Mutating an antibody Fv against a cysteine-rich CPXCG protein

The target is Cysteine-rich CPXCG from Echinicola: MHYYCFLLSKPCFNHSIHAMLTVEHHFTCPHCLAPISMILDLSVSPQKYIEDCEVCCQPINIYFESEGDNITYFSSNPVEQ

The starting Fv, numbered sequentially along each chain, is: VH: EVQLVESGGGLIQPGGSLRLSCVVSGFTVGDDQMSWIRQAPGKGLEWVSVISRFGVTNYADSVKGRFTISRDSSQNTLYLQMNSLRAEDTAVYYCARKKRRDEAWGQGTLVTVSS VL: DIQMTQSPSPLSASVGDRVTITCQASQDIYYQLNWYQQKPGKAPKLLIHDASTLQAGVPSRFSGSGSGTDFTFTISSLQPEDIATYYCQQLYSFPRTFGGGTKVEIK

Co-folded model of the target and the binder:
């Protein structure tokens, strides 16, 4: 498989993609307002799931979209009350 | 391999105190949400307490003010300090780890509160 | 506190039967519900999270459905090793209340 890097004008090396597509994303918990983070797997887009706040343990609706290694949209909302 | 091992249970008189320990391996006790759940003999499960990764705690009303959840990352151990014990606190006490939507449970330690 | 009401309790069934257990929450908990299996003398085992999602390694005869206040746990074909007590737990708010449990027995 051949990859071409436009910015470098040369072939890119193949990489293992499963570990390289995760990022730590920082945001504000919608429940407790604490600054928190989550590890997002950008290899699957879009993604929608529920995860607990690392500070208050309350469930958060997570939605994001990505292109390659960039997050193009992110939202975090309390599960509806 | 993730393992959780509770200890410190036993027979105690009403009004007494006990500290339960949950020694964990395969992860660091401070990295994940940790909980205590209890089960009176022949009865159902009752949630007791939680501690978040950042040390924020919550308790069932039946134990609030008497029990304290804590942890010590240097000893990789979760604790439940139980004060002013009552007969209704008699139960098998389980510790549990929650990581995302996965859970791991210990096998429990029996606390018997009896005159 | 959110009350979780399980039924039936107890339940007797034959090997191969379809077994259905229900859990009703006293208020809307959306999808924030776990199902557990507990065999005698053992710690509970999480089978289903978020009302309907099976944990890894859980046999496909187990399933869950529902949202809001009414939830259903189903064993499509009861096996002898499924003799256990089953609990629901809501994870919407503190305290994280459990249902009263349903003991499943073989006739």
């Amino acid at each position: 498989m051949h990859y071409y890097c436009f910015l470098l004008s040369k072939p890119c090396f193949n990489h293992s993609i499963h570990a390289m597509l995760t990022v730590e994303h920082h945001f504000t918990c919608p429940h407790c307002l604490a600054p928190i983070s989550m590890i997002l797997d950008l290899s699957v887009s879009p993604q929608k799931y529920i995860e607990d706040c690392e500070v208050c343990c309350q469930p958060i609706n997570i939605y994001f979209e990505s292109e390659g290694d960039n997050i193009t949209y992110f939202s975090s909302n309390p599960v509806e009350q | 391999e993730v393992q959780l091992v509770e200890s410190g249970g036993g027979l105690i008189q009403p009004g007494g105190s006990l500290r339960l320990s949950c020694v964990v391996s395969g992860f660091t006790v401070g990295d994940d949400q940790m909980s205590w759940i209890r089960q009176a003999p022949g009865k159902g499960l009752e949630w007791v307490s939680v501690i978040s990764r950042f040390g924020v705690t919550n308790y069932a009303d039946s134990v609030k003010g008497r029990f304290t959840i804590s942890r010590d990352s240097s000893q990789n151990t979760l604790y439940l300090q139980m004060n002013s014990l009552r007969a209704e606190d008699t139960a098998v006490y389980y510790c549990a780890r929650k990581k995302r939507r996965d859970e791991a449970w210990g096998q429990g330690t029996l606390v018997t509160v009896s005159s | 506190d959110i009350q979780m009401t399980q039924s039936p309790s107890p339940l007797s069934a034959s090997v191969g039967d379809r077994v259905t257990i229900t859990c009703q929450a006293s208020q809307d908990i959306y999808y924030q519900l776990n199902w557990y299996q507990q065999k005698p003398g053992k710690a509970p085992k999480l089978l289903i999270h978020d009302a309907s999602t099976l944990q890894a390694g859980v046999p496909s005869r187990f399933s869950g459905s529902g949202s809001g206040t009414d939830f259903t746990f189903t064993i499509s074909s009861l096996q002898p090793e499924d003799i256990a007590t089953y609990y629901c737990q809501q994870l919407y708010s503190f305290p994280r209340t459990f249902g009263g449990g349903t003991k499943v027995e073989i006739k």

All structures and outcomes here are computed, and none was measured in an experiment.

Can light-chain R96->Y be regarded as beneficial for engaging the target? No, it is predicted to be detrimental. In CDR-L3, R96 hydrogen-bonds to the target's Q58 and the backbone of C57. With tyrosine, no reliable binding arrangement emerges, perhaps because a rigid ring cannot reproduce arginine's reach and multiple donors.

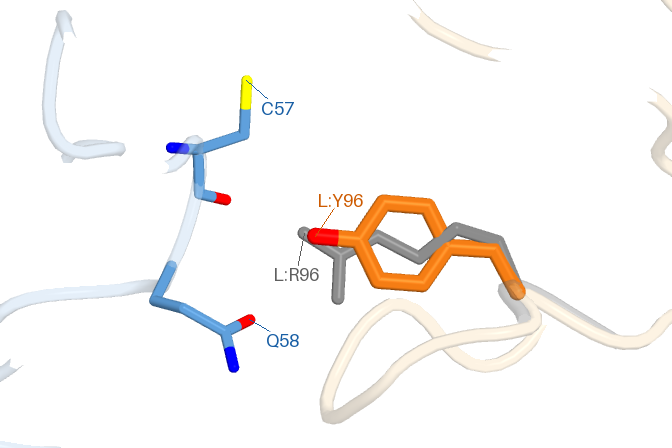
Light-chain R96->Y overlaid on the earlier pose near target C57 and Q58, with the old side chain gray, the new one orange and target residues blue. The close-ups each come from a single predicted structure, whose polar contacts are dashed; the discussion ignores those that don't recur across predictions.

Is complex formation favoured or disfavoured by light-chain F94->Y? It is disfavoured in the prediction. F94, also in CDR-L3, rests against the target's C57, whereas the tyrosine variant cannot be placed with confidence. The added hydroxyl may be unwelcome at a nonpolar contact.

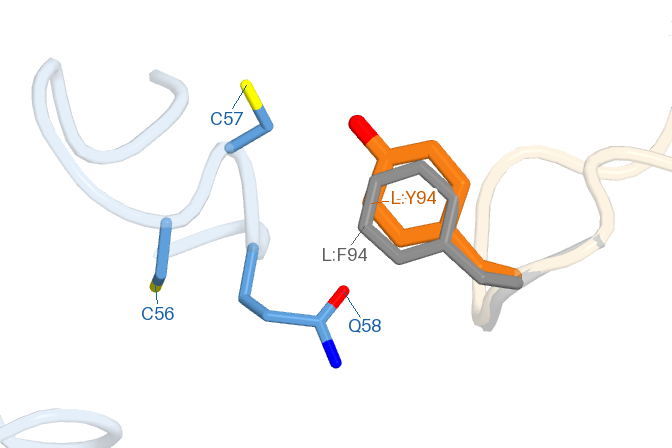
Light-chain F94->Y overlaid on the earlier pose near target C56, C57 and Q58.

Does heavy-chain S52->I make the Fv bind better? No, it is predicted to bind worse. S52 in CDR-H2 lies against the target's V55 and hydrogen-bonds to the loop backbone at E54 and V55. Isoleucine is bulkier and has no hydroxyl, which probably explains why its placement is uncertain.

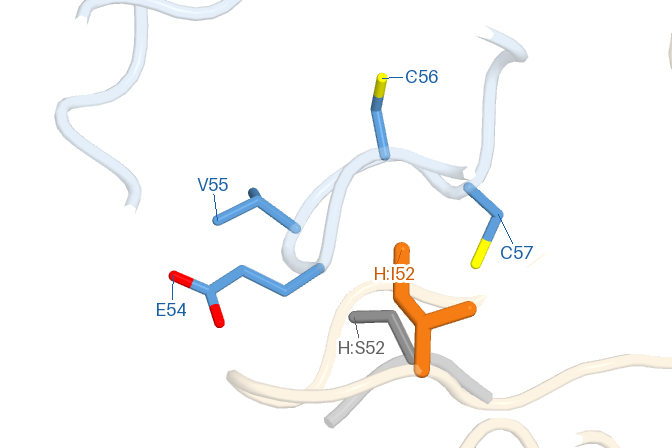
Heavy-chain S52->I overlaid on the earlier pose near target E54, V55, C56 and C57.

Suppose someone swaps in heavy-chain F54->A. Is that an upgrade? Yes, a large predicted upgrade, and it becomes the running best. In CDR-H2, F54 leans on the target's E54 and V55. Alanine keeps the V55 contact and forms a backbone-to-backbone hydrogen bond with E54, suggesting that removing the ring lets the loops meet more closely.

Elsewhere, heavy-chain R100 gains a hydrogen bond to the backbone of target I39. Light-chain Y92 gains bonds to target E80 and, through its own backbone, Q58, while light-chain Y30 loses touch with target Q81.

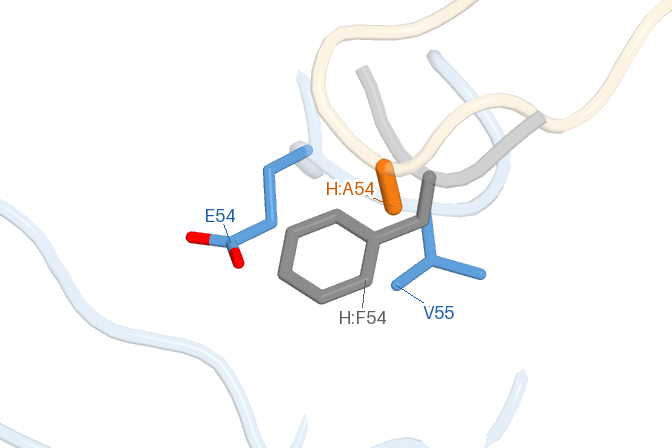
Heavy-chain F54->A beside target E54 and V55.

Can heavy-chain R101->L be considered beneficial? No, it is computed to be highly detrimental. R101 in CDR-H3 lies along the target's I50 and forms a salt bridge with D52. Leucine yields no dependable complex. It could offer I50 a nonpolar surface, but it cannot pair with the aspartate, so the charge likely matters.

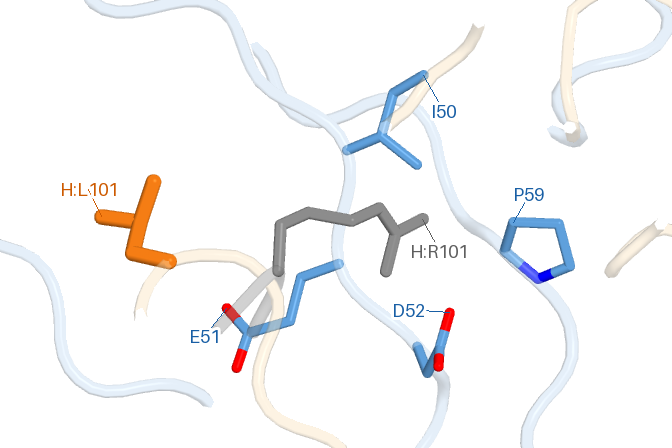
Heavy-chain R101->L overlaid on the earlier pose near target I50, E51, D52 and P59.

Is the complex favoured or disfavoured by light-chain Y30->H? The prediction strongly disfavours it. Y30 in CDR-L1 touches the target's E80. Histidine keeps that contact, bonds to the E80 backbone and reaches Q81. Meanwhile, light-chain Y92 gives up its bond and contact with E80 for a contact with Q81, and heavy-chain A54 touches target E54. These mixed changes do not readily explain so large a drop.

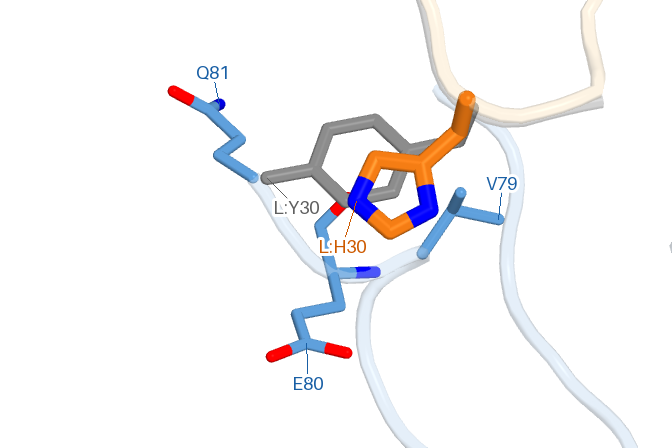
Light-chain Y30->H beside target V79, E80 and Q81.

Does light-chain L91->M improve binding? No, modelled binding is much worse. L91 in CDR-L3 only grazes the target's P59, and methionine makes no lasting target contact. Light-chain Y30 gains a hold on target Q81, but heavy-chain S52 loses its side-on contact with V55, and the hydrogen bonds from heavy-chain R100 to I39 and light-chain Y92 to E80 disappear. Leucine may support the surrounding loops.

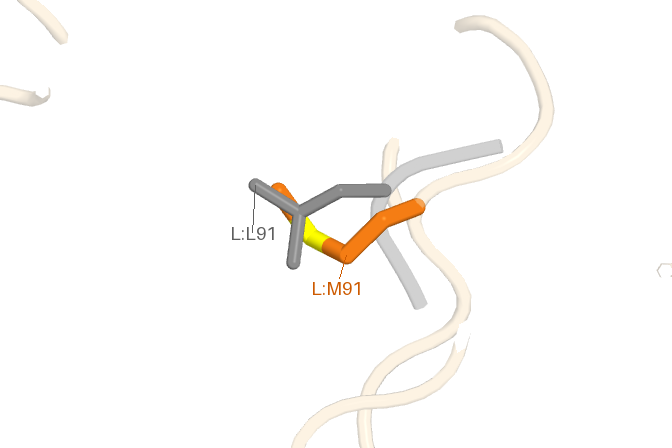
Light-chain L91->M, with no target residue close enough to be drawn.

Would swapping in light-chain Y92->H be an upgrade? No, a predicted downgrade. Y92 in CDR-L3 sits against the target's V79 and E80 and hydrogen-bonds to E80. Histidine retains the backbone bond to Q58 but otherwise touches Q81 instead. Despite some new contacts elsewhere, heavy-chain R100 loses target I39, heavy-chain R101 loses I50 and light-chain Q32 loses P59. The smaller ring may seat the target less well.

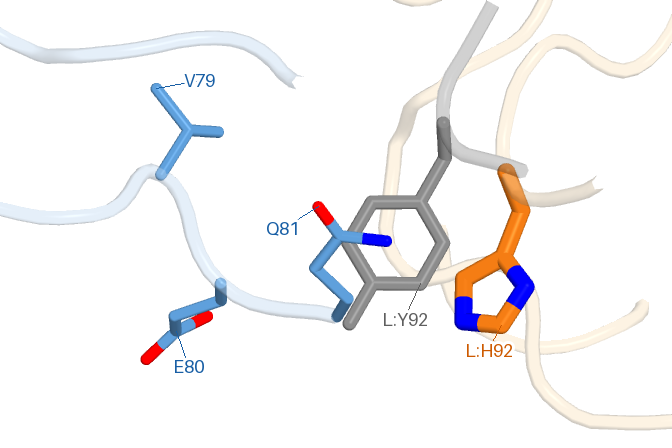
Light-chain Y92->H beside target V79, E80 and Q81.

Can light-chain Y30->N be regarded as beneficial? No, the model finds it detrimental. Asparagine replaces tyrosine's surface contact with target E80 by a hydrogen bond to that residue's backbone. Light-chain Y92 lets go of E80, and heavy-chain R100 of I39. Histidine also gains this backbone bond and fares poorly, so the bond apparently cannot substitute for the larger ring.

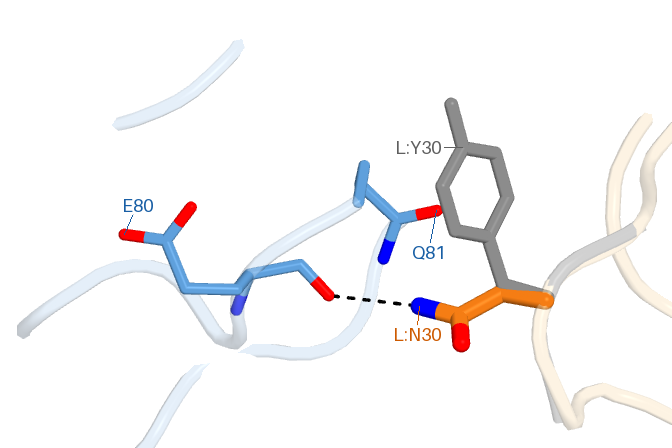
Light-chain Y30->N near target E80 and Q81, with the old binder overlaid on the new pose.

Does light-chain L91->F favour or disfavour the complex? It is predicted to disfavour it strongly. Where leucine skims the target's P59, phenylalanine merely skims Q58 and P59. Heavy-chain R53 loses its backbone bond to target E54, and the bonds to I39 and E80 vanish as they do with methionine. Both results suggest that leucine's shape matters indirectly.

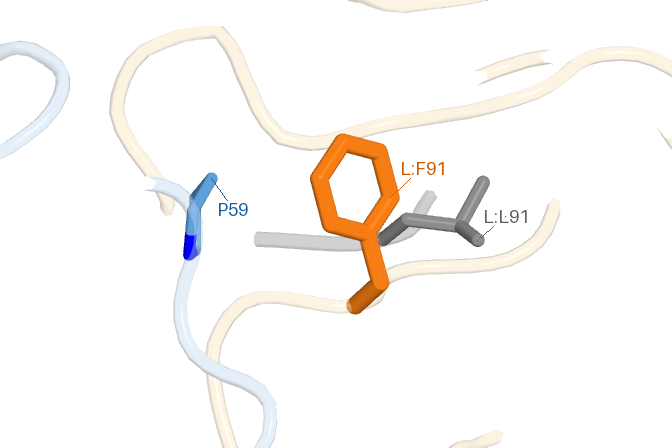
Light-chain L91->F near target P59.

Does light-chain F94->S make binding stronger? No, predicted binding falls sharply. Serine removes the ring that covers the target's C57, and the modelled complex becomes unreliable. Since tyrosine also loses, the site seems to need a side chain that is both large and wholly nonpolar.

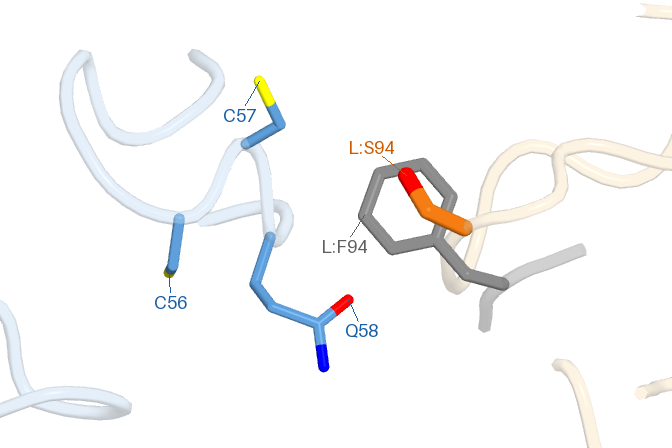
Light-chain F94->S near target C56, C57 and Q58.

Suppose light-chain D50->L is swapped in. Is it an upgrade? No, it is a large computed downgrade. D50 in CDR-L2 just brushes the target's I50. Leucine might seem a natural partner for isoleucine, yet it gives no trustworthy arrangement. So faint a contact does not explain the result.

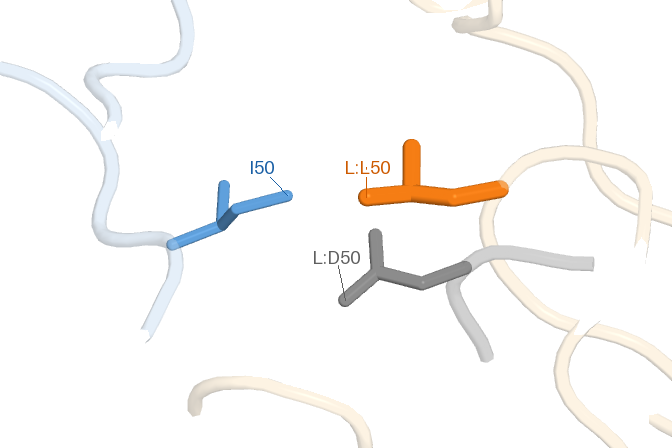
Light-chain D50->L near target I50.

Can heavy-chain S52->L be counted as beneficial? No, it is predicted to be very detrimental. Leucine removes the hydroxyl at a position that bonds to the backbone of target E54 and V55, and the Fv finds no convincing placement. Together with isoleucine, this points to a need for a small polar residue.

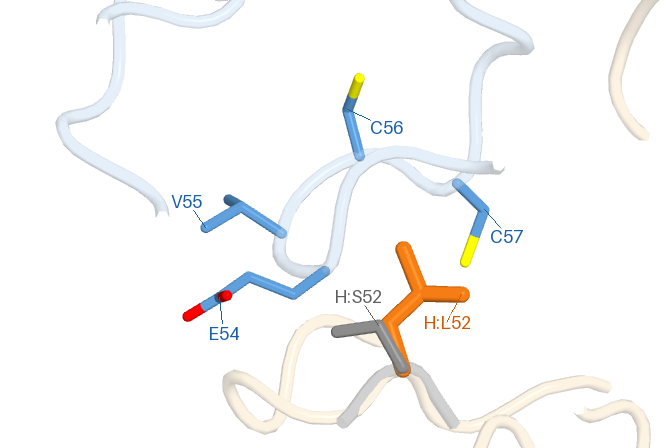
Heavy-chain S52->L overlaid on the earlier pose near target E54, V55, C56 and C57.

Is complex formation favoured or disfavoured by light-chain Q32->Y? It is favoured in the prediction, and joins heavy-chain F54->A in the running best. Q32 in CDR-L1 touches the target's P59 and V79. Tyrosine lies against I50 and P59 and hydrogen-bonds to N61 and the backbone of P78. A ring tipped with a hydroxyl plausibly suits this nonpolar patch with polar edges.

Nearby, light-chain Y31 gains contact with target I50 and a bond to N61, light-chain Y30 moves from E80 to V79, and light-chain Y92 releases E80. Losing that last interaction is therefore not always costly.

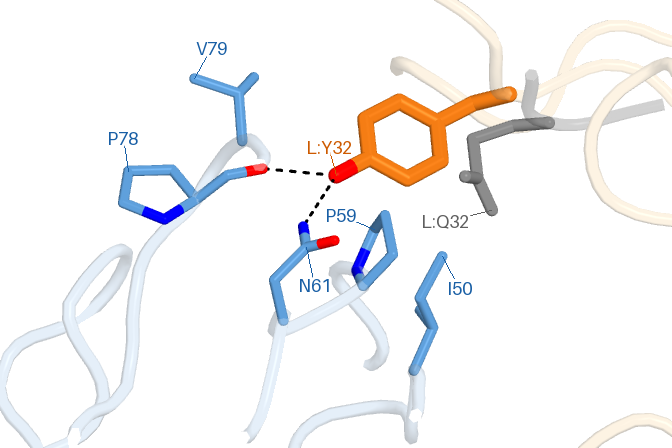
Light-chain Q32->Y among target I50, P59, N61, P78 and V79.

Does light-chain D50->M help the Fv bind? No, it is expected to bind far worse. D50 now sits against the target's I50, as does methionine, but the pose shifts. Heavy-chain S52 loses its bond and contact with target V55, and heavy-chain R53 its backbone bond with E54. With both hydrophobic replacements faring badly, aspartate may help hold the Fv in register.

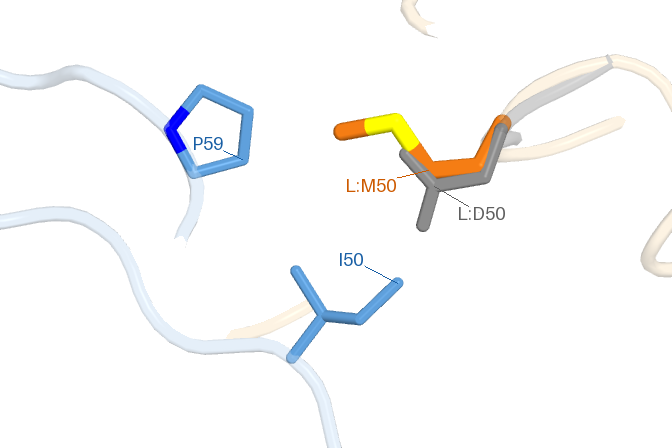
Light-chain D50->M near target I50 and P59, with the old binder overlaid on the new pose.

Would swapping in heavy-chain R53->T be an upgrade? No, a large predicted downgrade. R53 in CDR-H2 lies against the target's E54, and their backbones share a hydrogen bond. Threonine leaves the binding arrangement unresolved. It could in principle keep that bond, so arginine's length or positive charge beside the glutamate probably matters.

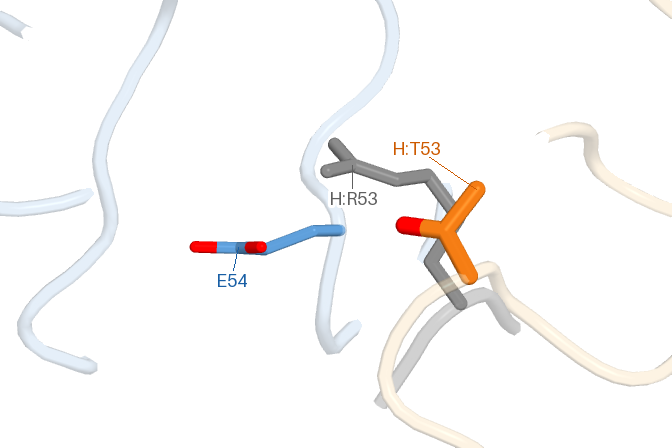
Heavy-chain R53->T near target E54.

The best design overall carries heavy-chain F54->A/light-chain Q32->Y. It is predicted to bind far better than the start, with moderate confidence in the modelled interface. Its sequence is: VH: EVQLVESGGGLIQPGGSLRLSCVVSGFTVGDDQMSWIRQAPGKGLEWVSVISRAGVTNYADSVKGRFTISRDSSQNTLYLQMNSLRAEDTAVYYCARKKRRDEAWGQGTLVTVSS VL: DIQMTQSPSPLSASVGDRVTITCQASQDIYYYLNWYQQKPGKAPKLLIHDASTLQAGVPSRFSGSGSGTDFTFTISSLQPEDIATYYCQQLYSFPRTFGGGTKVEIK

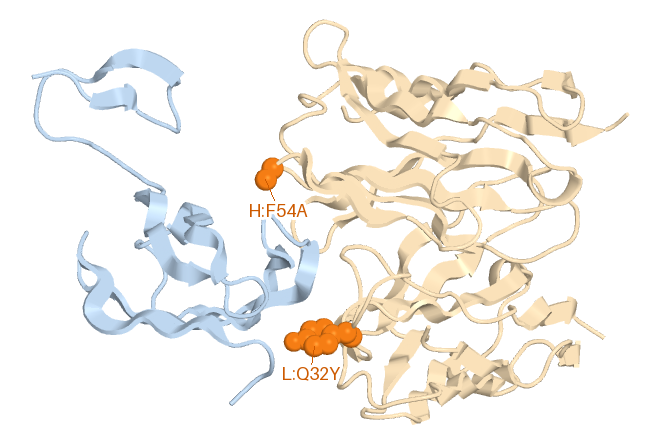
The final complex, with the target pale blue, the binder pale orange and the side chains that differ from the start as orange spheres.

The predictions favour positive heavy-chain side chains facing the target's acidic residues: R101 at D52 and R53 beside E54. Heavy-chain K98 and R100 also form salt bridges, with D52 and E51, though neither is tested. Against the target's E54 and V55 loop, they favour small residues, with heavy-chain serine at 52 and alanine at 54 bonding to its backbone.

On the light chain, they favour a nonpolar F94 over target C57 and the hydrogen-bond donors of R96 at C57 and Q58. Tyrosine is preferred at 32, where it spans target I50, P59, N61 and P78, and tyrosines at 30 and 92 fare better than the smaller polar residues tried.

The changes to avoid, according to these predictions, are bulk at heavy-chain 52 and 54, loss of the tested arginines, polar groups at light-chain 94, and hydrophobic replacements for light-chain D50 or L91, which seem to matter more than their modest target contacts suggest.